The target was Peptidase M15A C-terminal domain-containing protein.

Target sequence: MAMLTKHFNRSEFACKCGCGFDTVDYLLLLVLEDLRDVFGAIIINSGYRCKLYNRAIGGGMFSQHKKGRAADVVVNVTPAQAIQDYLKEKYPDRFGIGCYDGFTHIDVRNRKARW

Starting nanobody, numbered sequentially along the chain: QVQLVETGGGLVQPGGSLRLSCTASGFTFEDSKMNWVRQAPGKGLEWLSGITKKLNYKYYADSVKGRFTISRDNAKNTLYLQMNSLQPDDTAVYFCAKPADDEDTRRLVYEDYAYWGQGTQVTVSS

Folding the sequences together gives this model.
């Protein structure tokens, strides 16, 4: 088990297609460790997505998942909205932060995006 | 054995206030995040509020923001929910909840391991 940081290993970010690519940006890991320290354990529902897999699941052409700079996360007994609200408060002018039914999207893009 | 016991429910008129308490045992209370949830008659569980161990960061569902305040007293192993401006649609059984969070191990978090008390009934009626 190769840990990238205190609470996250590389396999958690691997593309779900099984291609073997698992790129993850270090800044994203720092954001996720902050989130982990505040809210407890995090499930990474989606990390890196290769080009083919991203298209197959209907992901956007410019998805930050394709660059290993995004994660879709779930925290036990914590709604996706609460996670988004925390991230928006902590990073008010940075990053892409989206709220979906059942998970929160966070990416470390160079500009603010919310949805 | 993790135990959570809610108290402080009751009958209150619209616009009234109640303070709920949750007494915790069987774990290190100050090291755990805590939540309040409720279940109205015939409805599923609704998450209301949470408080973290670190920074005591407090967060709320939109439906209760501004009316409800979560707090904790780590010396008394007690979680609180101050409920103001209560309305009939706040009628529910209220539960405190604790996630089953194993520090520094992540593989156990793919299931809902939340612990819940027996709940306390809050009824808001004219």
């Amino acid at each position: 088990m190769a840990m990238l940081t205190k609470h996250f290993n590389r396999s958690e970010f691997a593309c779900k297609c099984g291609c073997g690519f698992d790129t993850v940006d270090y800044l994203l890991l720092l954001v996720l460790e902050d989130l982990r320290d505040v809210f407890g354990a995090i499930i990474i529902n989606s990390g890196y997505r290769c080009k083919l897999y991203n298209r197959a699941i209907g992901g956007g052409m410019f998805s930050q998942h394709k660059k290993g700079r995004a994660a879709d996360v779930v925290v036990n007994v914590t709604p996706a909205q609460a996670i988004q609200d925390y991230l928006k408060e902590k990073y008010p002018d940075r990053f892409g932060i989206g709220c979906y039914d059942g998970f929160t999207h966070i990416d470390v893009r160079n500009r603010k995006a919310r949805w | 054995q993790v135990q959570l016991v809610e108290t402080g429910g009751g009958l209150v008129q619209p616009g009234g206030s109640l303070r709920l308490s949750c007494t915790a045992s069987g774990f290190t209370f100050e090291d755990s995040k805590m939540n309040w949830v409720r279940q109205a008659p015939g409805k599923g569980l609704e998450w209301l509020s949470g408080i973290t161990k670190k920074l005591n960061y407090k967060y709320y569902a939109d439906s209760v923001k501004g009316r409800f305040t979560i707090s904790r007293d780590n010396a008394k192993n007690t979680l609180y929910l101050q409920m103001n401006s209560l309305q009939p649609d706040d009628t529910a059984v209220y539960f405190c909840a604790k996630p089953a969070d194993d520090e520094d191990t992540r593989r156990l978090v793919y299931e809902d391991y939340a612990y819940w008390g027996q709940g306390t009934q809050v009824t808001v009626s004219s």

All structures and binding outcomes were predicted by computation, and none was measured.

Trial 1, Y57D+Y59R+A100S+R106S, was predicted to be harmful. It removed aromatic side chains from CDR2 and a positive charge from CDR3. Neither the starting nanobody nor the variant could be placed reliably on the target, so contacts offered no explanation.

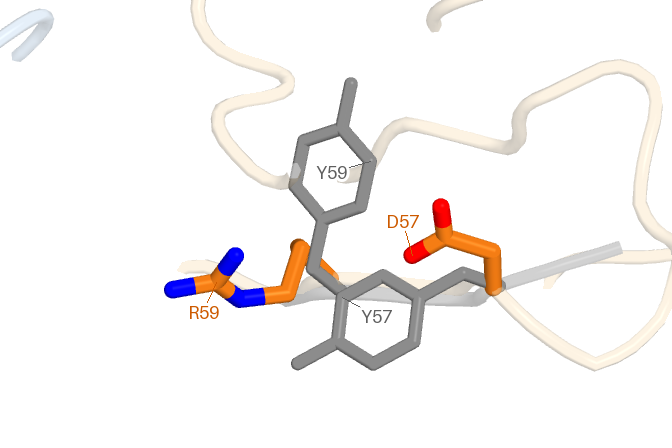
Y57D+Y59R, with the old binder laid onto the new pose, old side chains gray and new ones orange; target residues, otherwise blue, were too distant to draw. Only one of the repeated predictions is pictured each time, with dashes for its possible hydrogen bonds; the text counts only contacts that most of the models share.

In trial 2, P99G+D102Y+Y110F+Y113Q was predicted to bind worse than the starting sequence. Glycine in place of proline may have loosened CDR3, but the binding mode remained too uncertain to assign a cause.

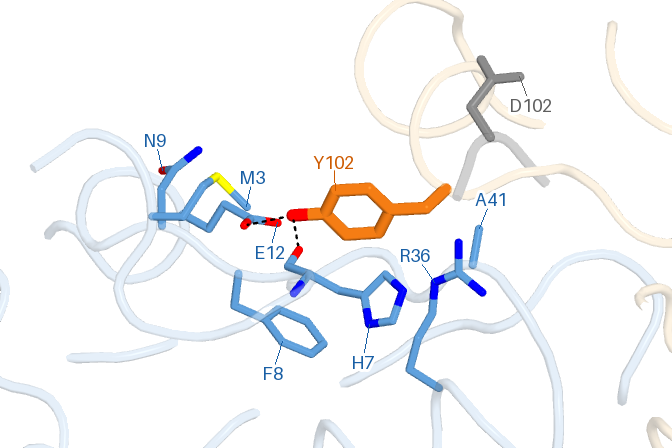
D102Y near target E12, R36 and A41, with the old binder laid onto the new pose.

Trial 3 introduced Y57E+D101E+R106E+Y113N, also predicted to be harmful. The loops became more acidic and less aromatic, again without a dependable pose to interpret. The starting design remained the parent sequence.

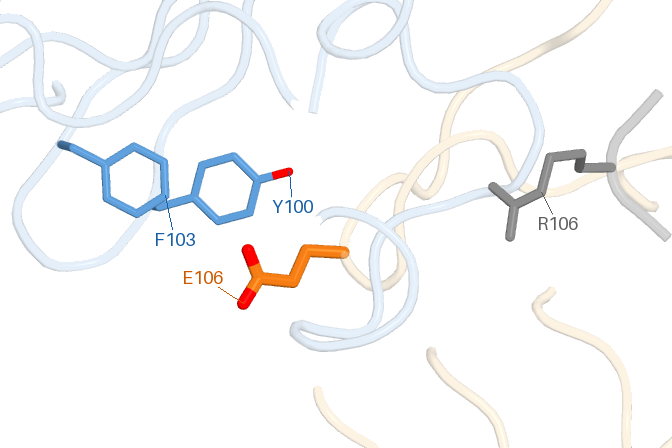
R106E near target Y100 and F103, with the old binder superposed on the new pose.

In trial 4, D104K+E111L+Y113F was predicted to be helpful, and the variant became the parent sequence. A credible pose emerged, in which CDR3 residue F113 rested against target loop residue V77, L111 grazed the same valine, and K104 had no stable partner. Less polar side chains plausibly suited the valine, although no mutation could be credited individually.

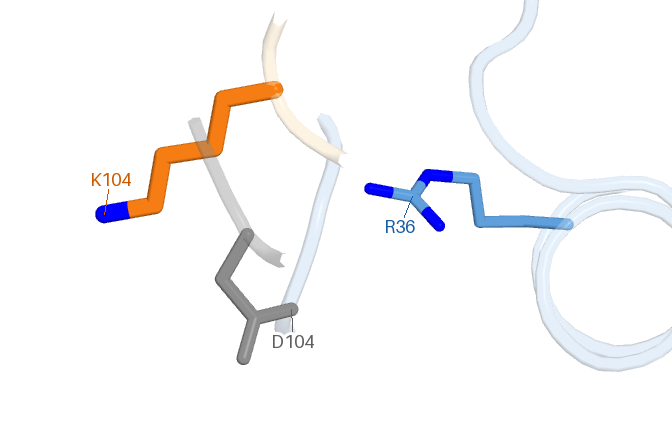
D104K near target R36, with the old binder laid onto the new pose.

Trial 5, K53R+Y57F+D101F+R107S, was predicted to bind better and was carried forward. In CDR2, K53 had sat near the like charge of target R36; in the shifted pose, R53 formed a salt bridge and a backbone hydrogen bond with target D37. Binder F57 kept the tyrosine's packing against target F39, D85 and Y86 but lost its hydrogen bond. In CDR3, the unengaged D101 gave way to a ring that covered target F39 and G40, with its backbone bonded to that of A41, while position 107 stayed marginal. Binder K33, K54 and K104 also gained polar contacts with target T78, D37 and I42, respectively. Both charge pairing and nonpolar burial may have contributed.

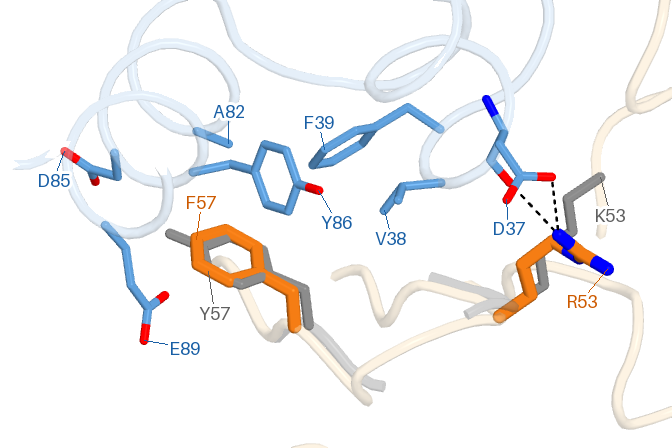
Y57F+K53R with target D37, F39, D85 and Y86.

For trial 6, K33I+K104Y, the prediction was worse binding. In CDR1, K33 had hydrogen-bonded to target T78 and the backbones of F39 and N76; isoleucine, whose side chain cannot donate such bonds, simply lay against target V77. Binder K104 had formed a salt bridge with target E12 and contacted I42 and I43, whereas Y104 found no lasting partner as the pose moved. Either loss could have mattered.

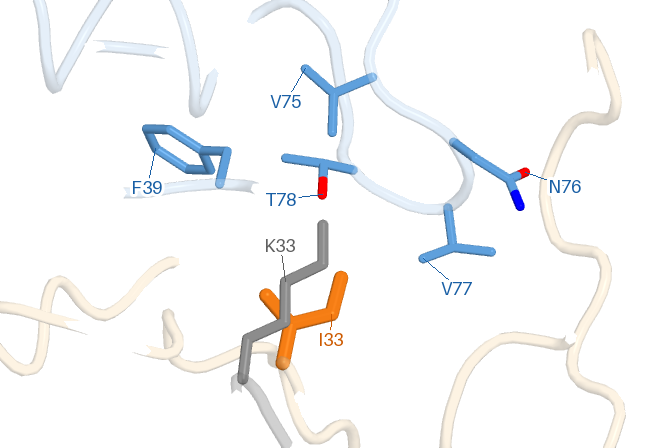
K33I with target F39, N76, V77 and T78.

Trial 7, N35D+D102N+L108I, was predicted to be harmless but brought no gain, so the parent sequence was kept. Binder D35 sat more closely against target V77, N102 gave up the salt bridge to target R36, and residue 108 moved from target T78 and P79 to I43 and N76. New contacts in the altered pose, including those of binder R53 with target V38, may have offset the losses.

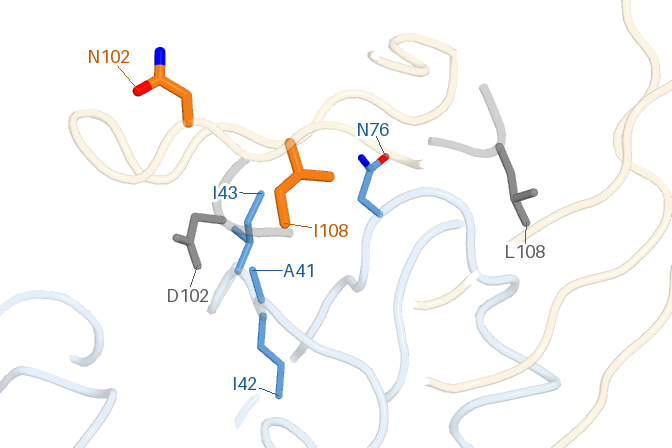
L108I+D102N with target A41, I42, I43 and N76, the old binder laid onto the new pose.

In trial 8, K33N+T52R was predicted to be very harmful. Binder K33 had supplied hydrogen bonds, and T52 in CDR2 had nestled against target V38 and F39; the variant had no reliable pose. A long, charged arginine might have fitted that nonpolar spot poorly, but this trial alone could not separate the mutations.

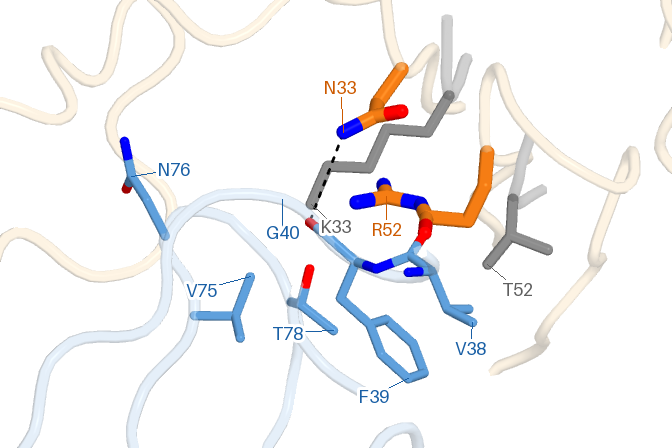
K33N+T52R with target V38, F39, N76 and T78.

Trial 9, K33N+E103K, was predicted to bind far better and supplied the new parent sequence. Where K33 had reached across to target N76 and T78, the shorter N33 hydrogen-bonded to the backbone of target V38 and F39. Binder E103 had only brushed the surface, whereas K103 made a backbone hydrogen bond with target N76. Binder F101 extended its packing to target D37 and V38, although some contacts elsewhere lapsed. Neither mutation was isolated, but the presence of K33N here pointed to T52R as the likely liability in trial 8.

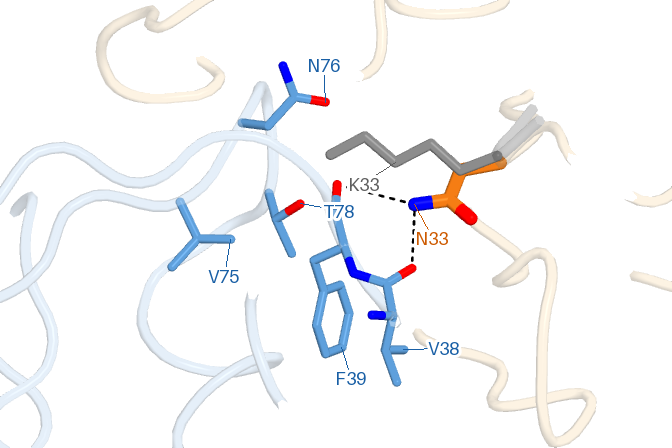
K33N with target V38, F39, N76 and T78.

Much worse binding was predicted for T52V+D102T+K104H+L108R in trial 10. Binder V52 preserved the packing against target V38 and F39, but T102 and H104 lost the salt bridges to target R36 and E12, and R108 left the target's V77–P79 loop. The pose shifted, also separating binder K54 from target D37. The combined loss of charge pairs was a plausible cause.

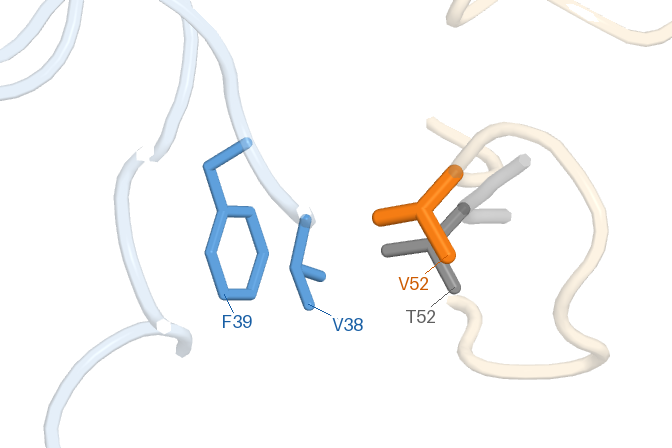
T52V with target V38 and F39.

Trial 11, T105V+L108S+Y110V, was predicted to be roughly neutral and was not retained. Binder V105 touched target N76 more lightly than threonine had, and S108 withdrew from target V77, T78 and P79. Binder V110 took up that same patch, where Y110 had made no persistent contact, suggesting that one aliphatic side chain could stand in for another.

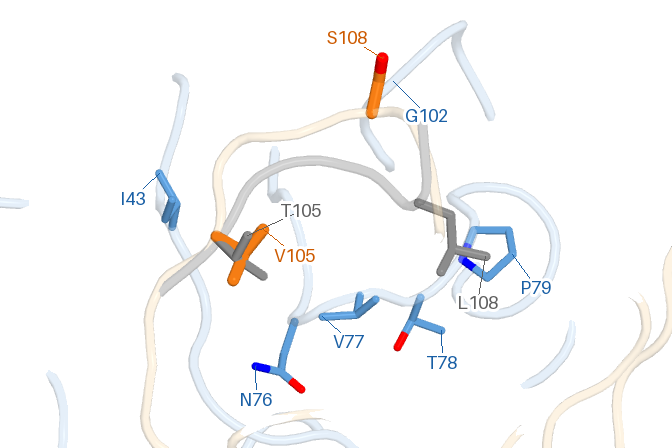
T105V+L108S with target I43, N76, V77, T78, P79 and G102.

In trial 12, Y59F+F113M was predicted to be strongly harmful. In CDR2, F59 kept the tyrosine's contacts with target T78, P79 and A82 and added F39. Binder M113, however, failed to replace the ring against target V77, and other CDR3 contacts with target D37, N76 and P79 disappeared. F113 may have helped position the loop, though a role for the Y59 hydroxyl could not be excluded.

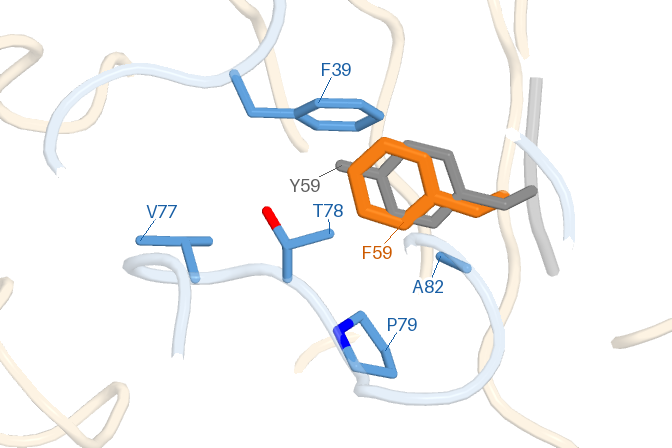
Y59F with target F39, T78, P79 and A82.

Trial 13, L55G+F101K+R106G+F113L, was predicted to bind far worse. Binder L55 had been peripheral, but F101 had lain along target R36–G40, and R106 had contacted target I43 and hydrogen-bonded to N45. None of their replacements engaged the target steadily, and L113 met target N76 instead of V77. The salt bridge from binder R53 to target D37 also broke. Loss of aromatic packing was one of several possible causes.

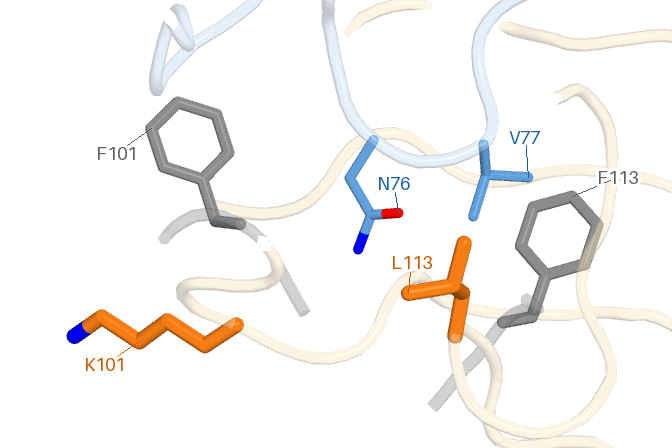
F101K+F113L with target N76 and V77, the old binder superposed on the new pose.

The mutations of trial 14, E30S+F57Y+A100D+L108N, were predicted to be harmless, leaving the parent sequence in place. Binder position 30 stayed off the interface, and D100 retained a backbone hydrogen bond with target N76. The restored Y57 hydrogen-bonded to target E89 and the Y86 backbone. Binder N108 lost the leucine's packing, perhaps balanced by those bonds and by binder Y110 settling against target P79.

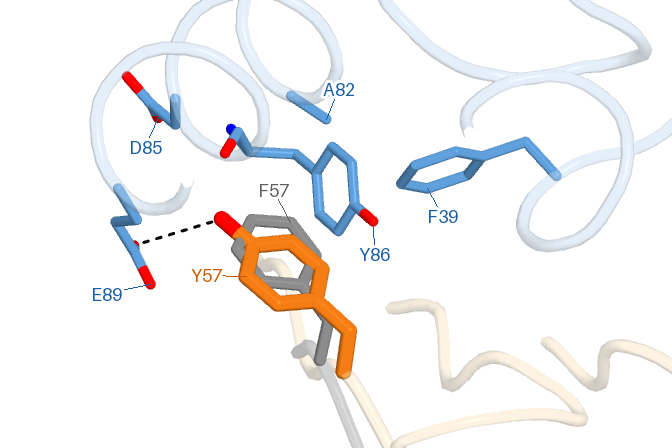
F57Y with target F39, D85, Y86 and E89.

Trial 15, R53Y+K54Y+F57Y+D112M, was predicted to be highly harmful, and no trustworthy pose remained. Binder R53 and K54 had both formed salt bridges with target D37, which neutral tyrosines cannot do. Because F57Y had been tolerated in trial 14 and D112 had only skimmed target V77, removal of the basic pair seemed the likeliest explanation.

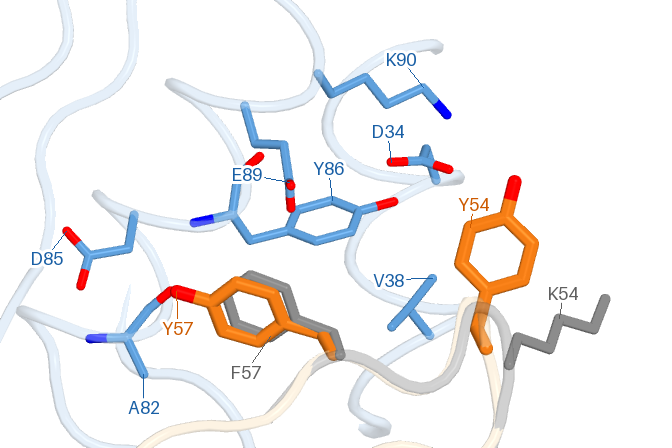
F57Y+K54Y near target D34, V38, Y86 and E89, with the variant laid onto the earlier design's pose.

In trial 16, N33R+S107D was predicted to bind much worse. Binder R33 gave up the bond to the target V38 backbone and reached N76, V77 and T78, much like the earlier lysine. Previously unengaged, binder position 107 now just grazed target N76. Meanwhile, binder A100 lost its bond to target N76, and F101 retreated from target D37 and V38. The long arginine may have displaced CDR3, although the added aspartate could also have contributed.

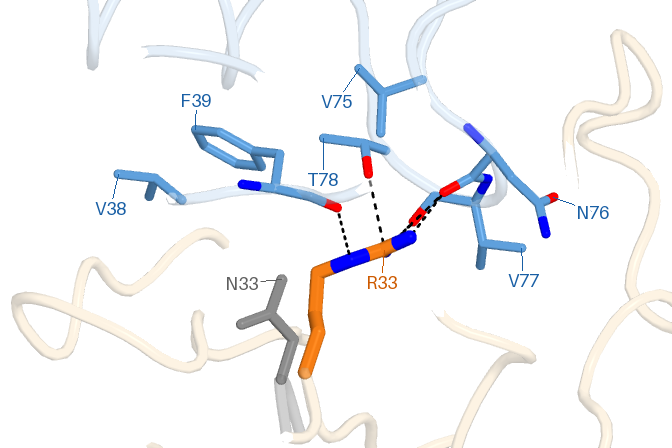
N33R with target V38, F39, N76, V77 and T78.

Trial 17 combined T52Q+R53K+F101G+L108W and was predicted to be very harmful. All the replaced residues had contacted the target, and glycine removed the ring that had covered target R36–G40. Glutamine might also have crowded target V38 and F39, but without a reliable pose the effects could not be disentangled.

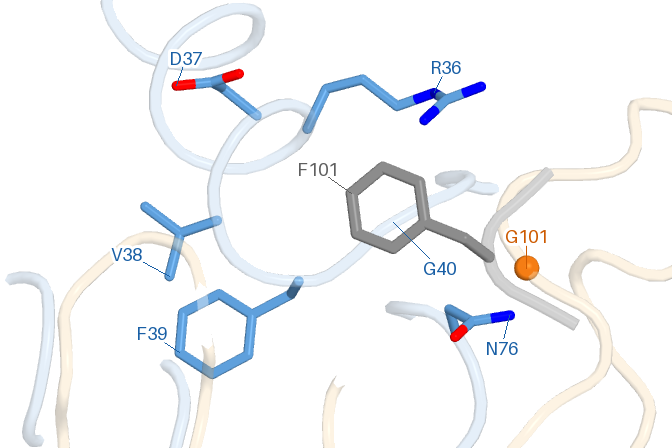
F101G near target R36–G40 and N76, with the variant laid onto the earlier design's pose.

For trial 18, F101D+S107R, far worse binding was predicted. Binder position 107 lacked a steady contact before and after, whereas D101 lost all of the phenylalanine's packing and its backbone bond to target A41. The pose moved, and binder A100 and K103 let go of target N76. Together with trials 13 and 17, this suggested that a large nonpolar side chain mattered at position 101.

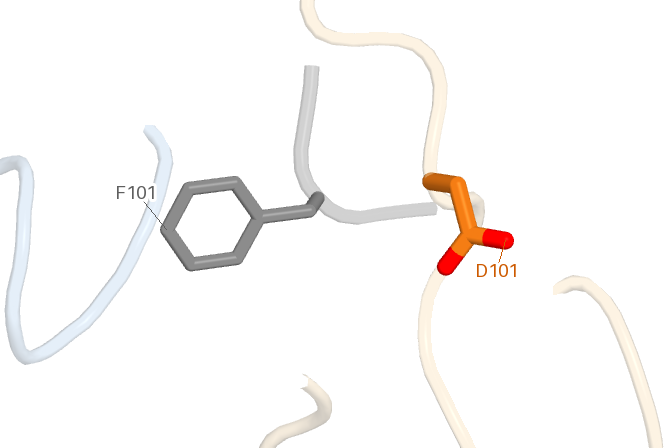
F101D, with the old binder laid onto the new pose and no target residue near enough to draw.

The best design was that of trial 9, carrying K33N+K53R+Y57F+D101F+E103K+D104K+R107S+E111L+Y113F. It had a confidently modelled interface and was predicted to bind far better than the starting nanobody.

Final sequence: QVQLVETGGGLVQPGGSLRLSCTASGFTFEDSNMNWVRQAPGKGLEWLSGITRKLNFKYYADSVKGRFTISRDNAKNTLYLQMNSLQPDDTAVYFCAKPAFDKKTRSLVYLDFAYWGQGTQVTVSS

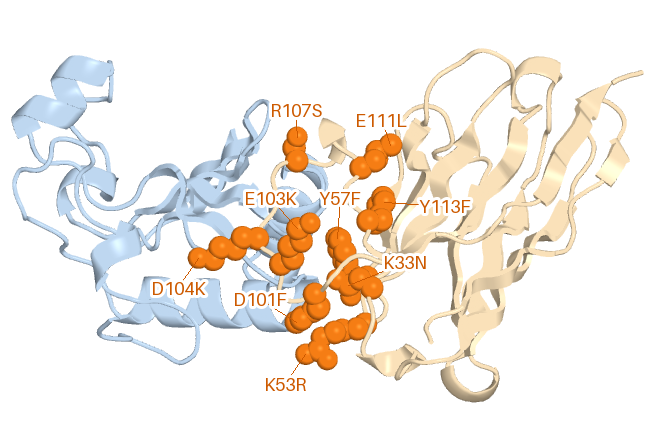
The whole final complex, with the target pale blue, the binder pale orange and side chains that differ from the start as orange spheres.

Although mutations were only ever compared in groups, the predictions favored a nonpolar core flanked by complementary charges. The core comprised binder F101 along target R36–G40, a compact T52 against V38 and F39, phenylalanine or tyrosine at 57 against F39 and Y86, Y59 against T78, P79 and A82, and F113 against V77. Beside it, the short, polar N33 bonded to the target backbone. The favored charges were basic residues at binder 53 and 54 facing target D37, and K104 facing target E12. Binder D102, paired with target R36, and L108 appeared replaceable when other contacts compensated. The predictions argued against glycine or charged residues at 101, longer side chains at 52, arginine or isoleucine at 33, nonaromatic residues at 113, and removing several salt bridges without compensating contacts.